# Mutating a nanobody against a Faecalibacterium GntR regulator

The target is a GntR family transcriptional regulator from Faecalibacterium, or possibly one domain of it. The binding site spans several helices and nearby loops, including a stretch near the N terminus.

Target sequence: MREEKASALPLLLDVRRMDENNRAYAYRMLRKNIMTLQLQPGCQLSEAELCEQLAMSRTPVHEALMMLKSEWLVDVLPQRGSIVSKISVPYLNEGFAMRRILEPALLRGLAGKLTREQLNEFQELLNRQNKDLYLDQDAADDFFISLDNDFHRLLYHDSGYDRIWEAMHNVTSHMDRVRYLDSALCRGNIASVQKEHEQIFGYLRDGLPLDVDVEALFEHHLGMYRENFQKILERFPDFFVRT

Starting nanobody (VHH): QVQLVESGGGLVQAGGSLRLSCAVSGRTDRTYAFGWFRQAPGKEREFVATITYNGSFTLYADSVKGRFTISRDTAKNMVFLQMNSLKIEDTALYYCAVGPRKHFLRFQRTNKIDYWGQGTQVTVSS

Every structure and binding effect described here is computed, not measured. Numbering runs sequentially along each chain and follows no antibody scheme.

The target offers a hydrophobic patch around L37, Y180, F236 and F239, an acidic stretch at D138, D141 and D142, and loop backbone around P10. The starting nanobody meets these mainly with CDR3, helped by CDR2 at the hydrophobic patch. Each design is built on, and compared with, the current lead, meaning the best design so far.

## Design 1: F57L+L59A

Relative to the starting nanobody, F57L+L59A is predicted to strongly disfavor complex formation. In the binder's CDR2, F57 rests against target F236 and F239, and L59 against L185 and F236. The variant cannot be placed reliably. Both mutations remove hydrophobic bulk, probably leaving the patch poorly covered, but their effects cannot be separated.

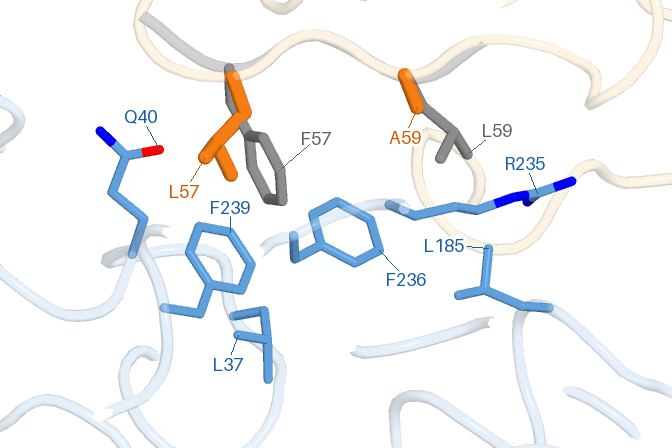
F57L+L59A laid onto the earlier pose near target L185, F236 and F239, with old side chains gray, new ones orange and target residues blue. Only one of the repeated predictions is pictured each time, with dashes for its possible hydrogen bonds; the text follows the consensus of the predictions, so the two can differ.

## Design 2: N54T

By the model's reckoning, the N54T variant is a weaker binder than the current lead, still the starting nanobody. N54, in CDR2, only grazes target S7, A8 and P10, and with threonine the binding mode is uncertain. Such light contacts do not explain the loss.

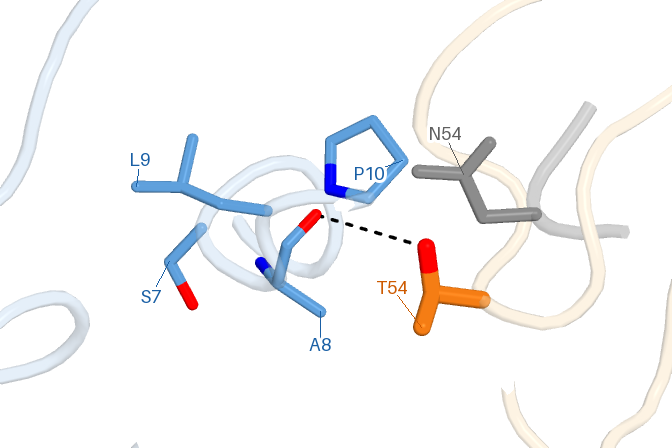
N54T beside target S7, A8, L9 and P10.

## Design 3: H103W+L105T

The binder bearing H103W+L105T is expected to stick far worse than the current lead. In CDR3, H103 just brushes target D142, while L105 lies against L37, Y180 and A184. No dependable complex emerges for the variant. A small, polar threonine may suit that greasy surface badly, though the bulky tryptophan could also be responsible.

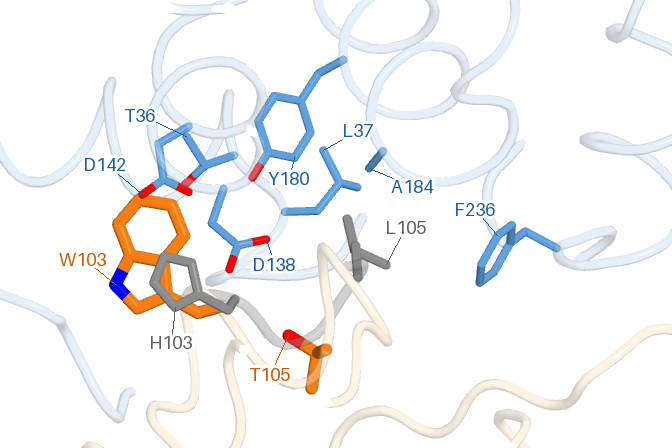
H103W+L105T laid onto the earlier pose, with target L37, D142, Y180 and A184.

## Design 4: T28I+L105F

In the T28I+L105F variant, predicted binding is much stronger than in the current lead, and both mutations are carried forward. Position 28, in CDR1, makes no lasting target contact as either residue. At 105, leucine touches target L37, Y180 and A184, whereas phenylalanine keeps L37 and reaches L181, F236 and F239.

Elsewhere, binder T31 gains contact with target L12, and binder T52 and N54 with target L9, while binder L59 loses target L185. The larger ring plausibly fills the hydrophobic patch better and finds aromatic partners there, although this pair alone cannot assign the credit.

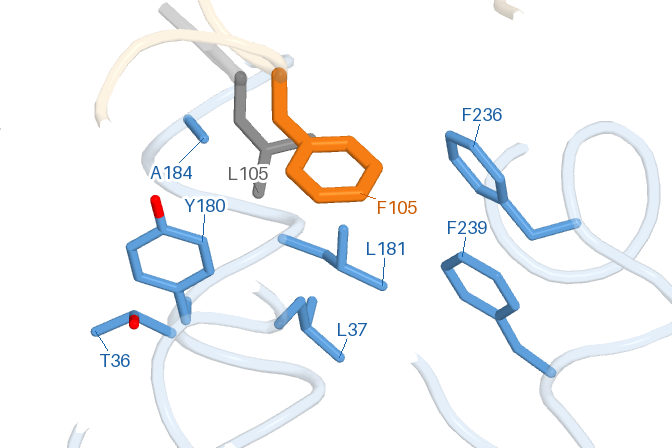
L105F among target L37, Y180, L181, F236 and F239.

## Design 5: N54T

For N54T on the new lead, modelled binding deteriorates. Binder N54 now sits against target L9, and threonine does the same, so the contacts offer no explanation. One possibility is that a beta-branched residue fits this part of CDR2 less comfortably than asparagine.

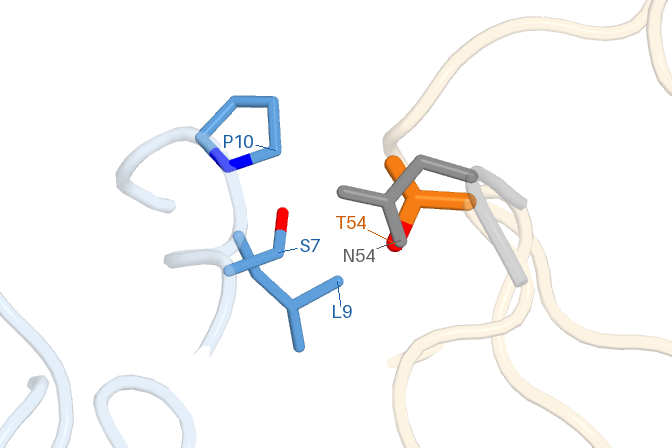
N54T next to target S7, L9 and P10.

## Design 6: R101S

Relative to the current lead, R101S is predicted to disfavor complex formation. R101, in CDR3, lies along target L9 and L12 and hydrogen-bonds to the P10 backbone. Serine keeps L12 and makes a backbone hydrogen bond with Q38, but gives up L9 and P10.

Binder R30 also loses target P10, and binder T52 and N54 leave target L9, with N54 engaging A8 instead. The long arginine appears to help hold this target loop against the nanobody.

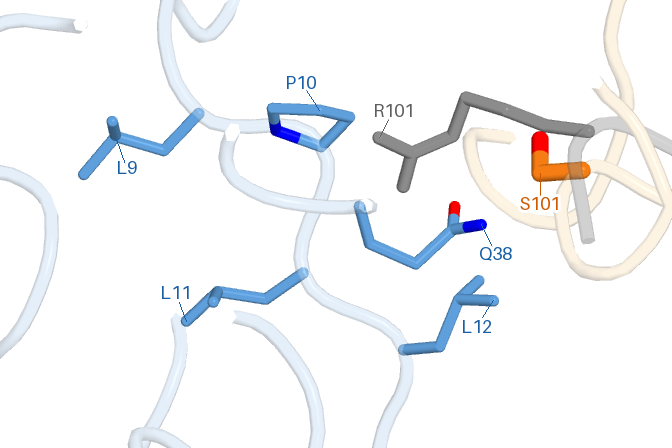
R101S with target L9, P10, L12 and Q38.

## Design 7: R101F+Q108Y

The model makes the R101F+Q108Y variant a far weaker binder than the current lead. In the lead's CDR3, R101 hydrogen-bonds to the target backbone at P10, and Q108 at A184. The variant has no trustworthy placement. Phenylalanine's side chain cannot donate arginine's hydrogen bond, but tyrosine at 108 may add a penalty of its own.

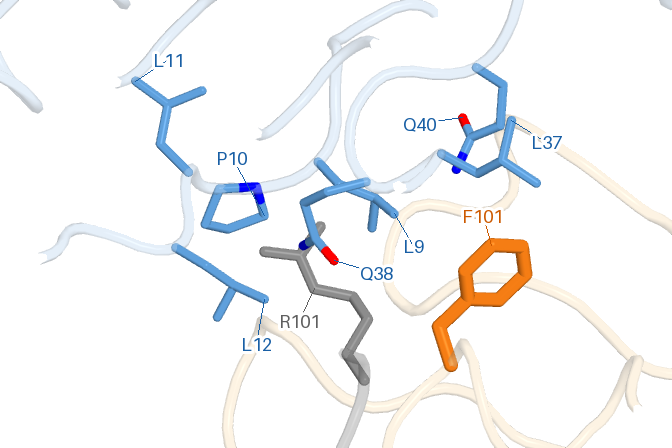
R101F near target L9, P10, L12 and Q38.

## Design 8: R30S

The binder bearing R30S is predicted to stick better than the current lead, so R30S joins T28I+L105F. This CDR1 position touches target P10 as either arginine or serine, and the contacts do not account for the gain. Perhaps a long, flexible, charged side chain is a needless cost where a small one reaches the same proline.

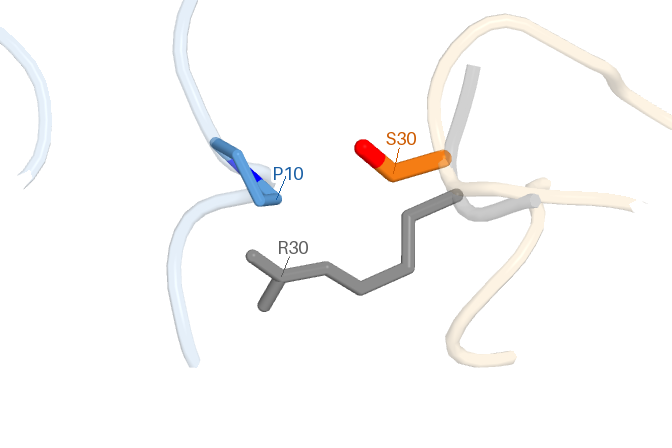
R30S beside target P10.

## Design 9: R101L

In the R101L variant, the computed association is far weaker than in the current lead. The lead's R101 runs along target L9, L12 and Q38, hydrogen-bonding to Q38 and the P10 backbone. With leucine, the model cannot settle on a complex. Leucine offers hydrocarbon surface but is shorter and has no polar tip, which suggests that hydrophobic contact alone is insufficient here.

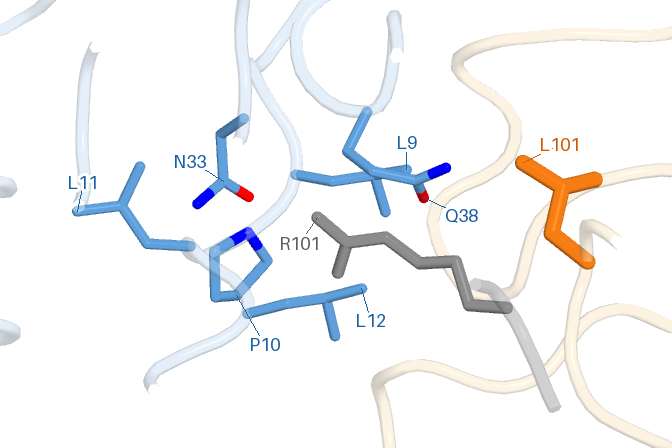
R101L laid onto the earlier pose, with target L9, P10, L12 and Q38.

## Design 10: F57H+N111Y

For the F57H+N111Y variant, predicted binding deteriorates sharply. Binder F57 nestles against target Q40, F236 and F239, and N111 in CDR3 hydrogen-bonds to target D138. The variant's contacts are too uncertain to read. Histidine brings polarity to an aromatic cluster, and tyrosine may be too long to preserve the D138 bond; either could hurt.

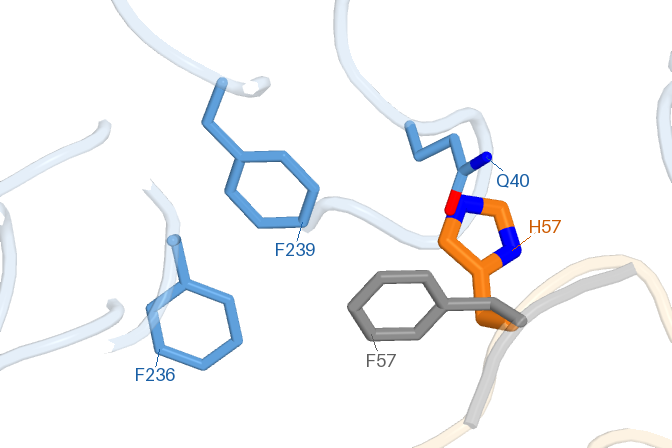
F57H laid onto the earlier pose beside target Q40, F236 and F239.

## Design 11: F105M+R106L

Relative to the current lead, F105M+R106L seems, in the model, to strongly disfavor complex formation. F105 occupies the hydrophobic patch, while its CDR3 neighbor R106 contacts target D141 and A184 and hydrogen-bonds to the D141 backbone. In the variant the nanobody moves: M105 meets target L9 and Q38, and L106 takes over L37 and F236.

Binder F107 gains target Y180 and A184, and binder Q108 trades its bond to the A184 backbone for one to R235. Meanwhile, binder N54 and F57 lose target L9 and F236, respectively. The new contacts apparently cannot make up for the displaced arrangement, and neither mutation can be singled out.

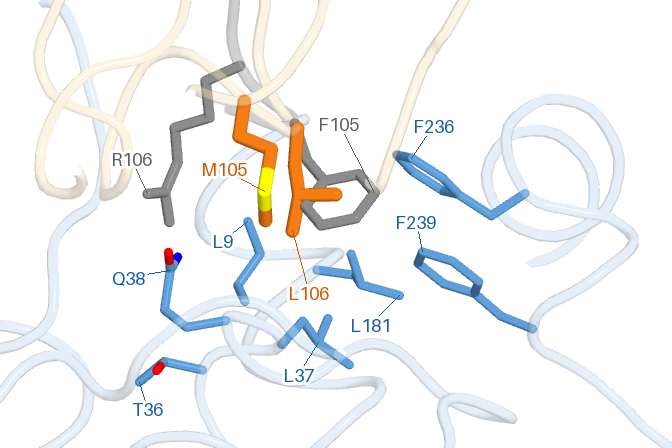
F105M+R106L with the old binder laid onto the new pose, near target L9, L37, Q38 and F236.

## Design 12: F57N+R109I

By the model's reckoning, the F57N+R109I variant is a much weaker binder than the current lead. R109, in CDR3, forms a salt bridge with target D141 and hydrogen-bonds to the S183 and A184 backbone, despite lying against the like-charged R187. Isoleucine's side chain can make none of these polar bonds, and F57N removes the ring facing target F236 and F239. No reliable complex is found, and either loss could be the cause.

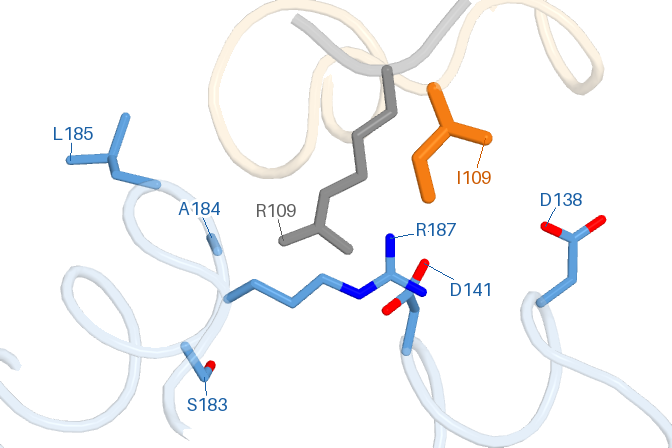
R109I laid onto the earlier pose, with target D141, S183, A184 and R187.

## Design 13: T52V+R101M

The binder bearing T52V+R101M is expected to hold the target far less well than the current lead. T52, in CDR2, touches target L9; valine keeps its shape but drops the hydroxyl. Methionine mimics the flexible stem of R101 without the group that bonds to target P10 and Q38. The variant's placement is unresolved. The result fits the other replacements at 101, though T52V may contribute.

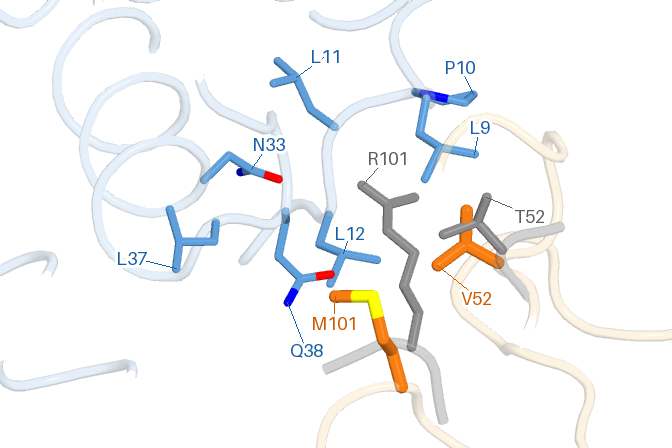
T52V+R101M laid onto the earlier pose near target L9, P10, L12 and Q38.

## Design 14: I28T+Q108K

In the I28T+Q108K variant, predicted binding is about as strong as in the current lead, which is retained. Binder position 28 again has no steady contact either way. Q108 hydrogen-bonds to the backbone of target A184 and L185, and lysine keeps only the L185 bond. Unless the mutations offset each other, isoleucine at 28 is dispensable, which points to L105F as the likelier source of the gain in design 4.

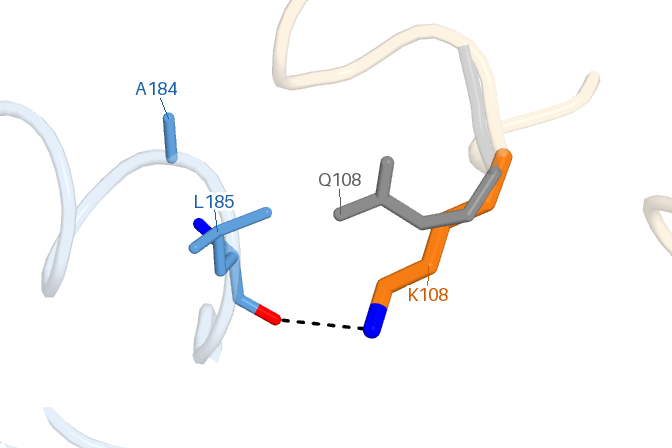
Q108K beside target A184 and L185.

## Design 15: F105H

For the F105H variant, computed binding falls far below that of the current lead. Histidine still touches target L37, L181 and F236, but exchanges F239 for Y180, and binder N111 loses its hydrogen bond to target D138. A ring alone seems insufficient: burying polar imidazole nitrogens among these hydrophobic side chains probably carries a cost that phenylalanine avoids.

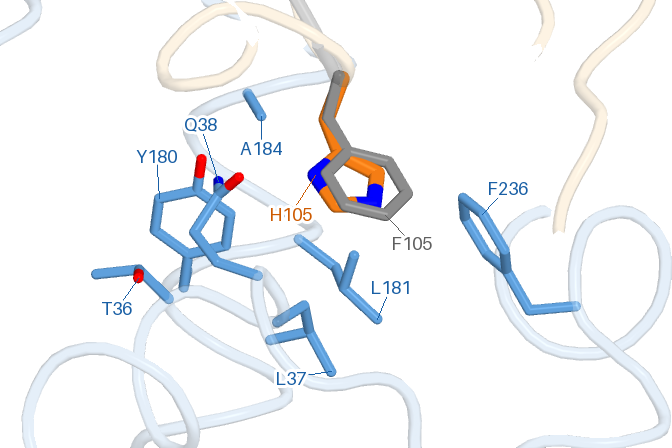
F105H among target L37, Y180, L181 and F236.

## Design 16: N54T+Q108R

Relative to the current lead, N54T+Q108R is predicted to disfavor complex formation. Threonine at 54 preserves the contact with target L9. Arginine at 108 keeps the backbone bond to target L185 but not to A184, and binder K112 loses its salt bridge with target D138. N54T is unfavorable alone in earlier leads, so it may explain the decline, leaving the effect of Q108R uncertain.

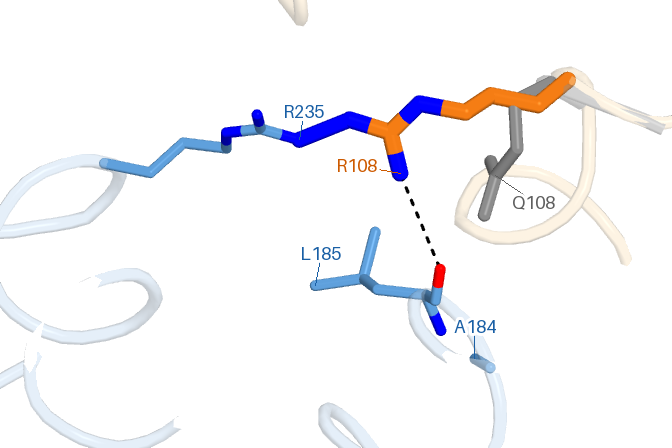
Q108R near target A184, L185 and R235.

## The final design and what this target wants

The best design overall is design 8, carrying T28I+R30S+L105F. It is predicted to bind far better than the starting nanobody, with a confidently modelled interface.

Final sequence: QVQLVESGGGLVQAGGSLRLSCAVSGRIDSTYAFGWFRQAPGKEREFVATITYNGSFTLYADSVKGRFTISRDTAKNMVFLQMNSLKIEDTALYYCAVGPRKHFFRFQRTNKIDYWGQGTQVTVSS

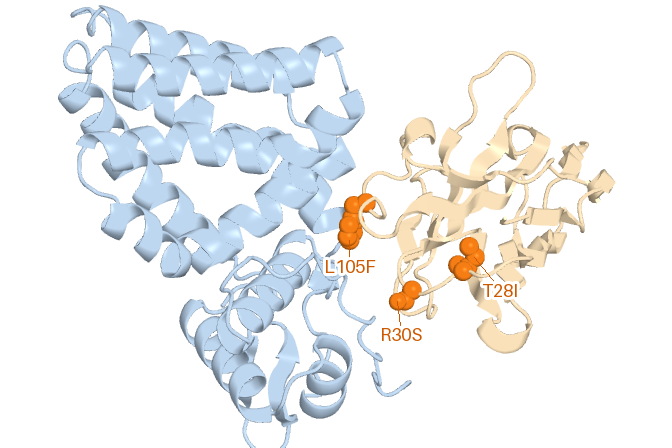
The whole final complex, with the target pale blue, the binder pale orange and the T28I+R30S+L105F side chains as orange spheres.

At the target's hydrophobic patch, the predictions favor large nonpolar side chains. The clearest case is phenylalanine at binder 105, against target L37, L181, F236 and F239, where histidine is a poor substitute. Binder F57 and L59 extend that cover and look worth keeping, although they are changed only in double mutants.

Along the target's N-terminal loop, the predictions favor arginine at binder 101, which combines a long stem against L9 and L12 with hydrogen bonds to the P10 backbone and Q38. They also prefer serine to arginine at binder 30, and asparagine to threonine at 54, for reasons the contacts leave open.

Around target D138 and D141, the favored design presents positive or hydrogen-bonding side chains in R106, R109, N111 and K112, though none is tested alone. Binder position 28 appears permissive, and 108 seems to accept lysine. Above all, the predictions argue against shrinking the side chains on the hydrophobic patch or making them polar, and against trading the hydrogen-bonding arginines of CDR3 for hydrophobic residues.